The target was a PBP domain-containing protein from Geomonas.

Target sequence: MFHPKRFCITGTKILLLLCLIAWGQSSAHAAGFIVIANKSVIESTLTRAELQGIYLGEKVKWGNRKHIKIAVLEEERTLKEFLQVMLGKTPSQFDQHWVRMVTTGKASLPPAFPDSQQMIDFVAKTPNAIGFVAGGQTGDSVKTIAIK

Starting antibody Fv, numbered sequentially along each chain: VH: DVQLQESGPSLVKPSQTLSLTCSVTGDSSDFQWWSWIRKFPGNRLEYMGFVYTAGFRYYNPSLKSRISITRDTSKNQYYLDLNSVTTEDTATYYCANDEFQYWGQGTLVTVSA VL: DIVLTQSPATLSVTPGNSVSLSCRASQSVSPFVHWYQQKSHESPRLLIKYIDARASGIPSRFSGSGSGTDFTLSINSVETEDFGMYFCQQNKRYIYTFGGGTKLEIK

Backbone model:
Amino acid sequence: MFHPKRFCITGTKILLLLCLIAWGQSSAHAAGFIVIANKSVIESTLTRAELQGIYLGEKVKWGNRKHIKIAVLEEERTLKEFLQVMLGKTPSQFDQHWVRMVTTGKASLPPAFPDSQQMIDFVAKTPNAIGFVAGGQTGDSVKTIAIK
Amino acid sequence: DVQLQESGPSLVKPSQTLSLTCSVTGDSSDFQWWSWIRKFPGNRLEYMGFVYTAGFRYYNPSLKSRISITRDTSKNQYYLDLNSVTTEDTATYYCANDEFQYWGQGTLVTVSA
Amino acid sequence: DIVLTQSPATLSVTPGNSVSLSCRASQSVSPFVHWYQQKSHESPRLLIKYIDARASGIPSRFSGSGSGTDFTLSINSVETEDFGMYFCQQNKRYIYTFGGGTKLEIK
């Protein structure tokens, strides 16, 4: 029997199944951004929980005990999507979190960059750095981190 | 605590390069980058750029073709070079740490023939 | 560039009175707004960071408020040592910008 993938029937049981598929697709797809790191970073893969811990300043070291250098892309569309998809946060919630970290003395504000090329330049030149860029080519100067 | 001090010439001729040094003393190990800021006559402040401890540099686009900010971490010194100066570059120049908690005392640089 | 417009340009006050200084941004910068004091022949001094957090050693008569594009520095019961220039600054964008300043002077 034929079941079209994109057909959504409004019945409760079918809606629940299609909602789970759509939710999983949104969560699993790199929706227009790529996570990158300096080639000195030993990790090639991170879980979503690990990435979240990194960007909230809760995980501060790589597996080789080197300090993580976080960088933030300030390109509005990509930043909003990264925060929503990976952290489940709005830009305002993310900013408030980092203001709390800074004003309580727990961390320094991560550097922010206006576009993907400046982010790539920073990450390529900064040992232990992690960042993200709008989708597209990242070149050979940085490594891509797979999120699982 | 941390102290910053700017040094360099007080008078520079037009078309020459303005070169300044920021010397940092005290425990600065918690700071990640160092900025240059200038104050024009009339009290206007302009952010010029920074150098990150690991070597990355950012410059205000209005200065990007003329400015270089460098460092020597072994001396704990940070340098500003501004090429091809004009009288419009006359200002008091400051260095500051990454969150602008510590500022140098400032050095007035006059550009005149 | 994000433009910060401070008003008034000059504010004359008798010591003991309270004042409010305005900073308006050309686009939303909340919460990345900071306030500095600069007295004659001195370097800028950080007063308030992130809209409303006093920097270390800053007296409680200084307070900050605001959101979105509109921010205020308040000085409750101005003292003679408070006269000088006051600047707002934003660091939401990597191109940091300063307001034009408000001169606080004795009436």

No experiment underlies the structures or binding outcomes described here; all are computed predictions.

The first candidate, light-chain Y50A in CDR-L2, ranked worse than the starting design. The tyrosine had rested against V99, V102 and T103 on a target helix, and the alanine variant could not be placed on the target with confidence. A methyl group probably could not cover this largely nonpolar patch as the ring had.

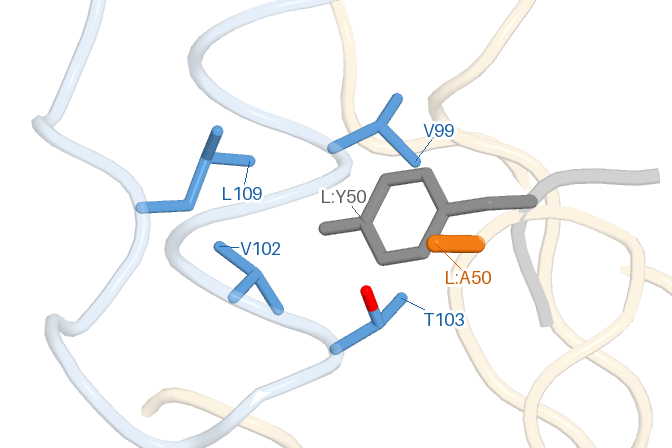
Light-chain Y50A is shown with target V99, V102, T103 and L109, with the old side chain gray, the new one orange and the target's residues blue. In every panel, a dashed line is a polar contact in that particular model; a bond that most other predictions lack is treated as absent in the text.

Heavy-chain Y52T+F56Y, in CDR-H2, was predicted to bind far more weakly than the starting design. Y52 had lain against target F122 and T126, and F56 against target F113, D121 and F122. The variant gave no reliable pose. Removing one ring and adding a hydroxyl to the other may have disrupted this aromatic cluster, although the two effects could not be separated.

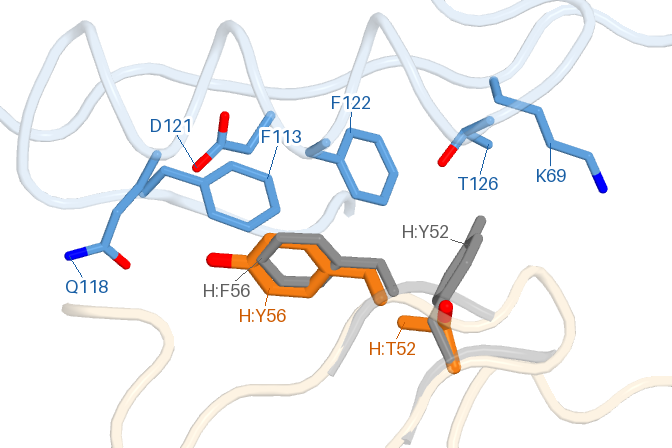
Heavy-chain Y52T+F56Y is laid onto the earlier design's pose beside target F113, D121, F122 and T126.

Heavy-chain A54P, in the same loop, outperformed the starting design in silico and became the running best. Alanine had touched target T126, whereas proline made no lasting contact, and light-chain Y94 also lost its contact with target P114. These losses did not explain the gain. Proline restricts the backbone and may have steadied the loop between its two aromatic residues.

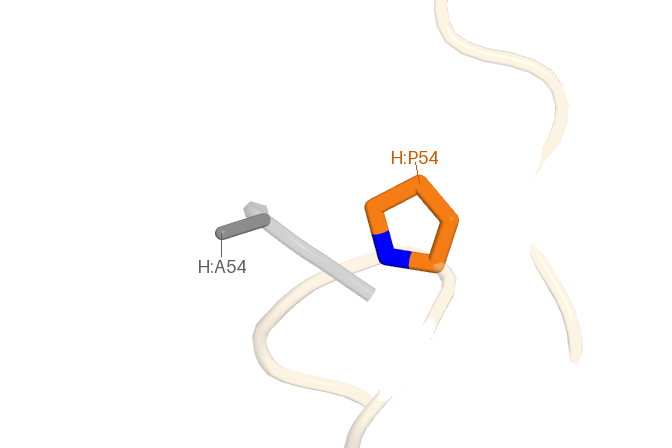
Heavy-chain A54P is shown with the old binder laid onto the new pose and no target residue near enough to draw.

With light-chain Y94W in CDR-L3, predicted affinity was far lower than for the running best. The tyrosine had sat against target A112 and F113. Tryptophan instead met P111 and A112 and hydrogen-bonded to the A112 backbone. In this setting, the new bond apparently did not repay the cost of fitting a larger ring or leaving F113.

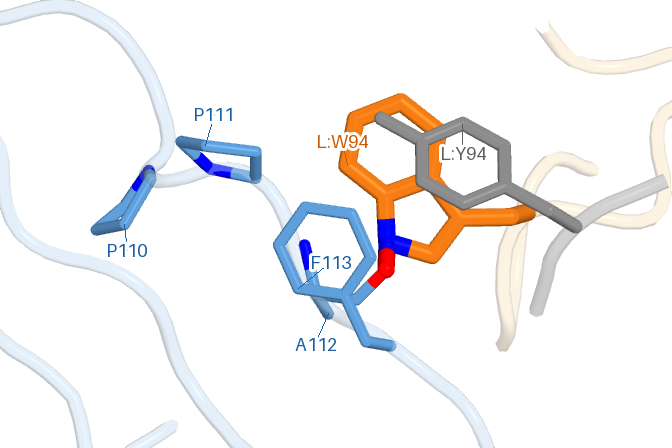
Light-chain Y94W appears beside target P110, P111, A112 and F113.

Heavy-chain E99D, in CDR-H3, underperformed in silico. Glutamate had only grazed target V102, S108 and L109, and aspartate kept no stable contact, although light-chain Y94 regained target P114. Since the charge was unchanged, the shorter reach was the likely cause.

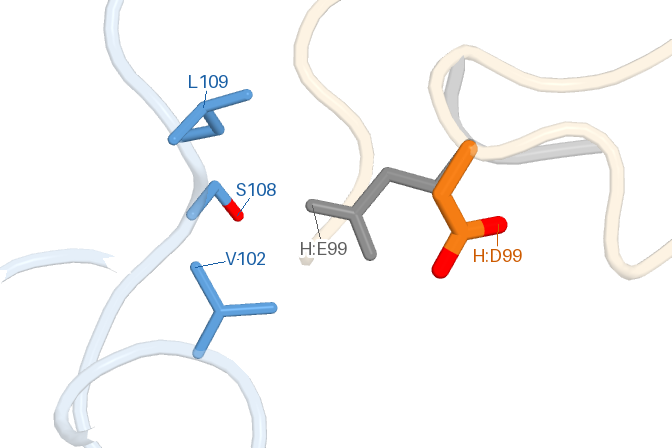
Heavy-chain E99D is drawn with target V102, S108 and L109.

The CDR-L1 mutation light-chain S30R was predicted to bind worse. Serine had brushed target D95, but arginine found no consistent partner. A positive charge near an aspartate was thus not enough to form a salt bridge, perhaps because the long side chain could not adopt a suitable angle.

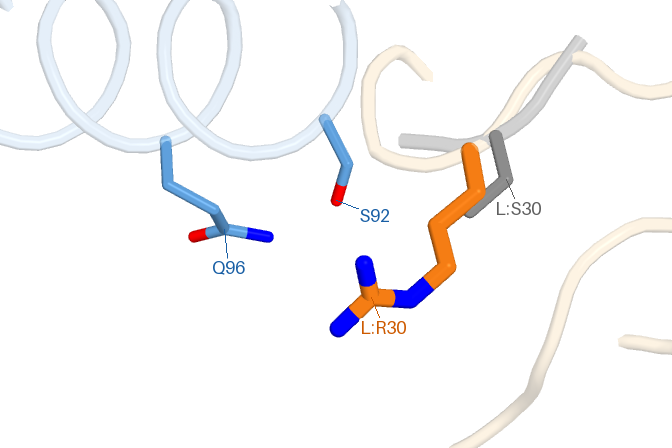
Light-chain S30R is shown near target S92 and Q96.

Next door, light-chain P31L ranked better and joined heavy-chain A54P in the running best. Proline had by then been touching only target D95, while leucine spanned D95, Q96 and V99. Light-chain S30 also gained a hydrogen bond to D95. The branched nonpolar side chain probably covered the helix more fully, and removing proline may have let the loop settle against it.

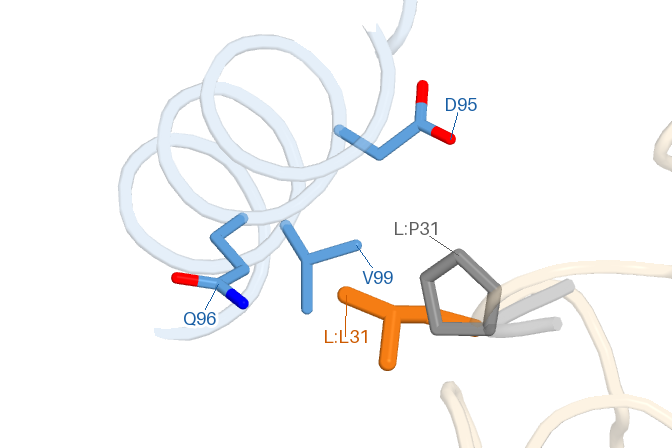
Light-chain P31L appears with target D95, Q96 and V99.

Light-chain S30D ranked far worse than this new running best. It removed the hydroxyl that had bonded to target D95, and no dependable pose emerged. Replacing a hydrogen-bond donor with a carboxylate plausibly set two negative charges against each other.

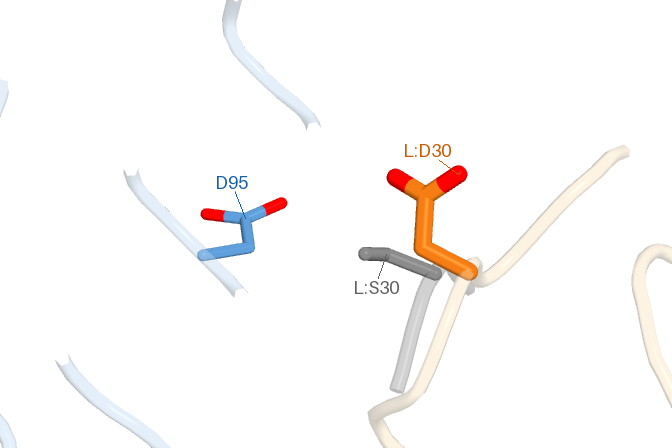
Light-chain S30D is drawn beside target D95.

For light-chain N91D, in CDR-L3, predicted affinity was lower. Both side chains made only glancing contact with target L109, and heavy-chain Y58 gained a contact with target Q118, so the contacts offered no clear explanation. A charge may have been harder than a neutral amide to accommodate beside leucine.

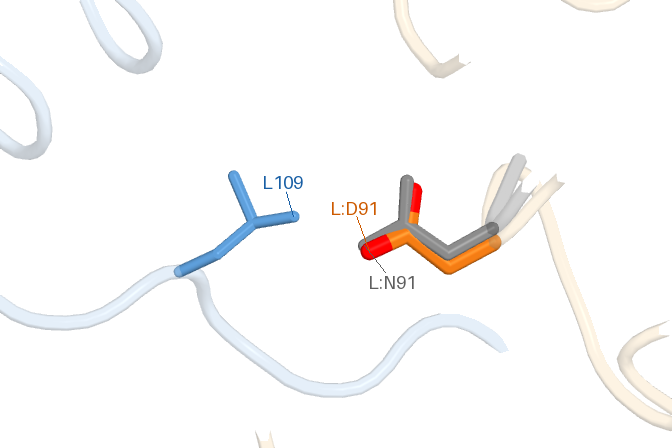
Light-chain N91D is shown next to target L109.

The candidate heavy-chain Y52F + light-chain F32N was predicted to bind far worse. Y52 had engaged target F122 and T126, while F32, in CDR-L1, had lain across target D95 and L109. The variant's placement was uncertain. Loss of the tyrosine hydroxyl, of the light-chain ring, or of both could have been responsible.

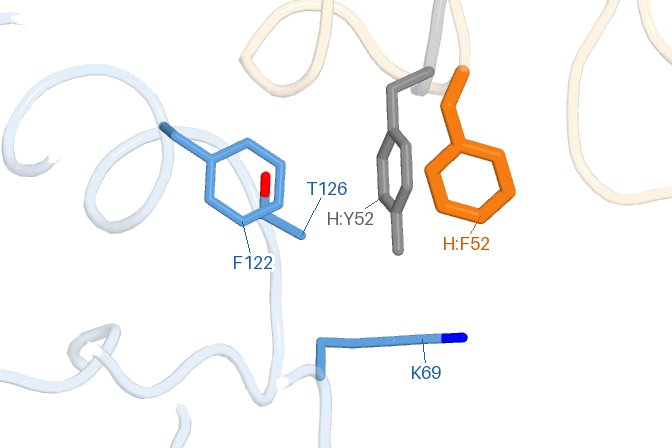
Heavy-chain Y52F is laid onto the earlier design's pose near target K69, F122 and T126.

Heavy-chain Y52L, made alone, underperformed in silico by a wide margin. Leucine kept the contact with target F122 but not T126, and heavy-chain F56 lost its contact with target K125. Hydrophobicity by itself therefore seemed insufficient, and the length, flat ring or hydroxyl of tyrosine probably mattered.

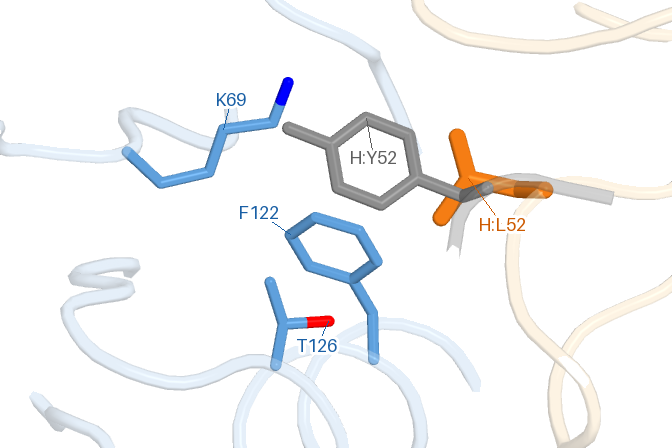
Heavy-chain Y52L appears with target K69, F122 and T126.

Light-chain S30Y+F32H was predicted to bind much more weakly. Tyrosine leaned on target D95 without the hydrogen bond that serine had made. Histidine supplied its own bond to D95 and retained phenylalanine's contacts with D95 and L109. With so much preserved, the contacts did not account for the drop; bulk at position 30 and polarity at position 32 were both possible causes.

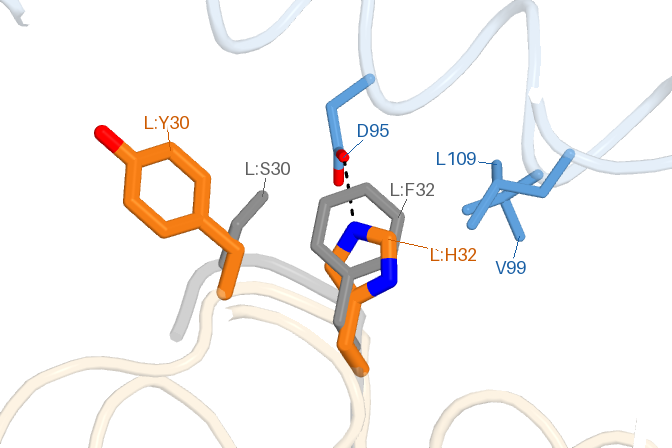
Light-chain S30Y+F32H is drawn with target D95, V99 and L109.

Heavy-chain Y58A + light-chain Y94W ranked about the same as the running best and was not retained. Alanine gave up a marginal CDR-H2 contact with target Q118, and tryptophan traded packing against target F113 for faint contacts with A112, P114 and Q118. Light-chain K92 gained a salt bridge to target D95, while heavy-chain Q32 lost its contact with target S108 and its hydrogen bond to the L109 backbone. These changes may have cancelled out, and the cost of Y94W seemed to depend on the surrounding sequence.

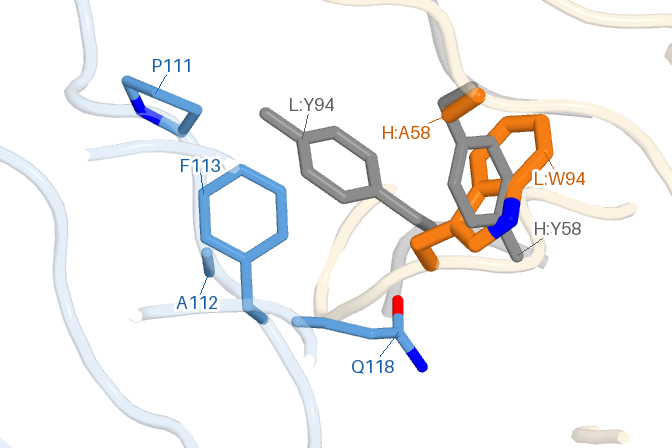
Heavy-chain Y58A + light-chain Y94W is shown with target P111, A112, F113 and Q118.

Predicted affinity was essentially unchanged by heavy-chain W33K + light-chain R93K, and the running best stood. In CDR-H1, W33 had covered target P111; in CDR-L3, R93 had hydrogen-bonded to the backbone of target E74. Neither lysine held a contact. Heavy-chain Q32 again lost target S108 and L109, and heavy-chain Y52 lost T126. Possibly in compensation, heavy-chain P54 reached T126 and light-chain K92 paired with target D95.

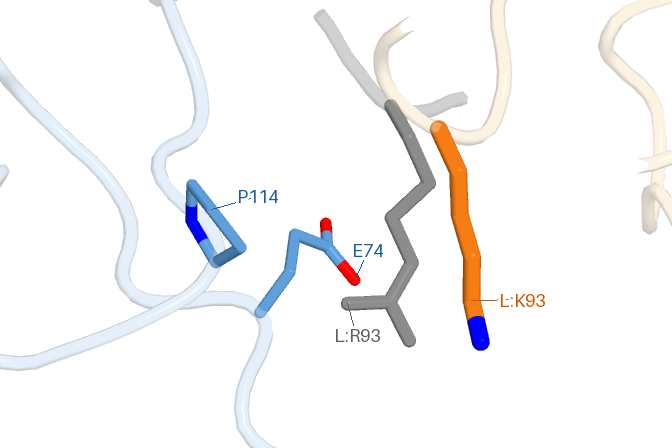
Light-chain R93K appears near target E74 and P114.

Light-chain K92Y, in CDR-L3, was predicted to bind worse. A salt bridge to target E74 gave way to a slight touch on D95. Heavy-chain Q32 also parted from target S108 and L109, and heavy-chain F56 from target K125. A neutral ring appeared to be a poor substitute for a cation beside two acidic residues.

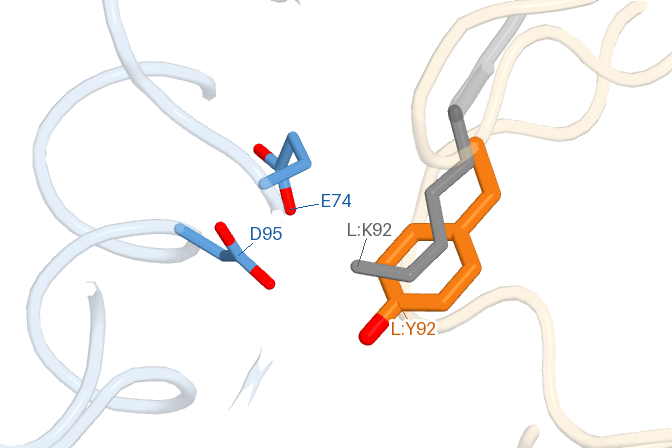
Light-chain K92Y is drawn with target E74 and D95.

Heavy-chain S28V + light-chain R93K was predicted to bind more tightly and became the running best. Neither serine nor valine at this CDR-H1 position stayed in contact with the target. Lysine gave up arginine's bond to the target E74 backbone, and light-chain Y94 left target F113, but light-chain K92 now bridged to D95 as well as E74. Unlike earlier candidates that gained this bridge, this one kept the heavy-chain Q32 contacts, which may explain its advantage. Neither mutation was tested alone, so the credit belonged to the pair.

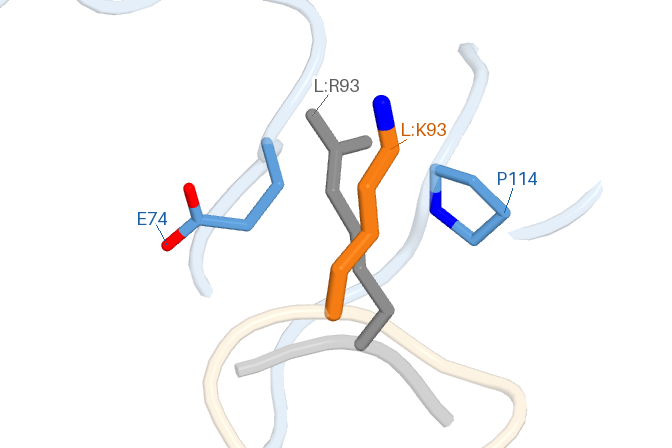
Light-chain R93K is shown beside target E74 and P114.

Heavy-chain Y58D + light-chain K92R ranked far worse. Y58 had by then settled against target Q118, which aspartate scarcely reached. Arginine kept the salt bridge to target D95 but not to E74, and heavy-chain Q32 lost its hold on target S108 and L109. Either mutation could have driven the decline, but conserving the positive charge had not conserved its interactions.

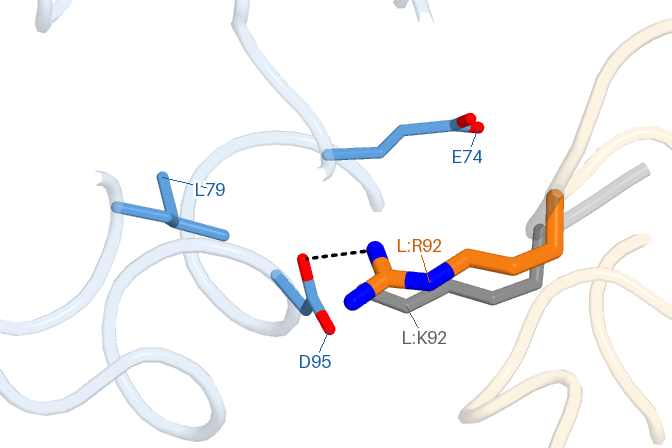
Light-chain K92R appears with target E74, L79 and D95.

The best design overall carried heavy-chain S28V+A54P and light-chain P31L+R93K. It ranked far better than the starting design, and its interface was predicted with confidence.

Final sequence: VH: DVQLQESGPSLVKPSQTLSLTCSVTGDVSDFQWWSWIRKFPGNRLEYMGFVYTPGFRYYNPSLKSRISITRDTSKNQYYLDLNSVTTEDTATYYCANDEFQYWGQGTLVTVSA VL: DIVLTQSPATLSVTPGNSVSLSCRASQSVSLFVHWYQQKSHESPRLLIKYIDARASGIPSRFSGSGSGTDFTLSINSVETEDFGMYFCQQNKKYIYTFGGGTKLEIK

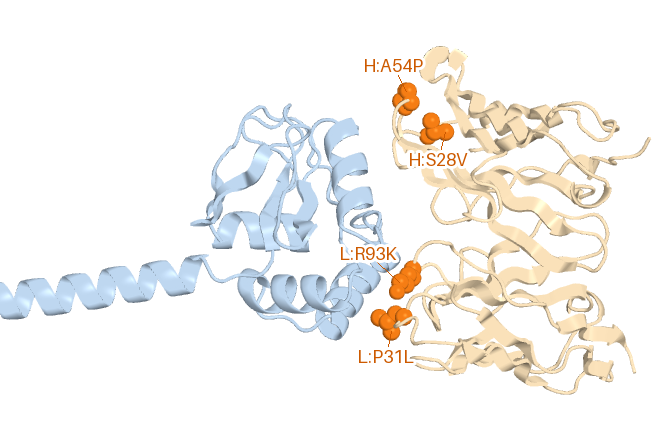
The whole final complex is shown with the target pale blue, the binder pale orange and the side chains that differ from the start as orange spheres.

On the heavy chain, the predictions favored aromatic residues in CDR-H2: Y52 against target F122 and T126, F56 against F113, D121, F122 and K125, and Y58 against Q118, with a noncontacting proline at position 54. Heavy-chain Q32 and E99 provided polar side chains long enough to hydrogen-bond to the target L109 backbone. Heavy-chain W33 covered target P111, although it and Y58 were each replaced without net cost in one paired candidate.

On the light chain, the predictions favored sizeable hydrophobic side chains, L31, F32 and Y50, along the target helix from D95 to T103. The target's acidic residues were best met by a small hydrogen-bond donor at light-chain S30, for D95, and a lysine at light-chain position 92, for both E74 and D95. The computed outcomes argued against acidic residues at light-chain positions 30 and 91, arginine at 30, and loss of the Y50 ring or the K92 charge, and they made tryptophan at 94 a risk. They likewise disfavored shortening heavy-chain E99 or replacing heavy-chain Y52.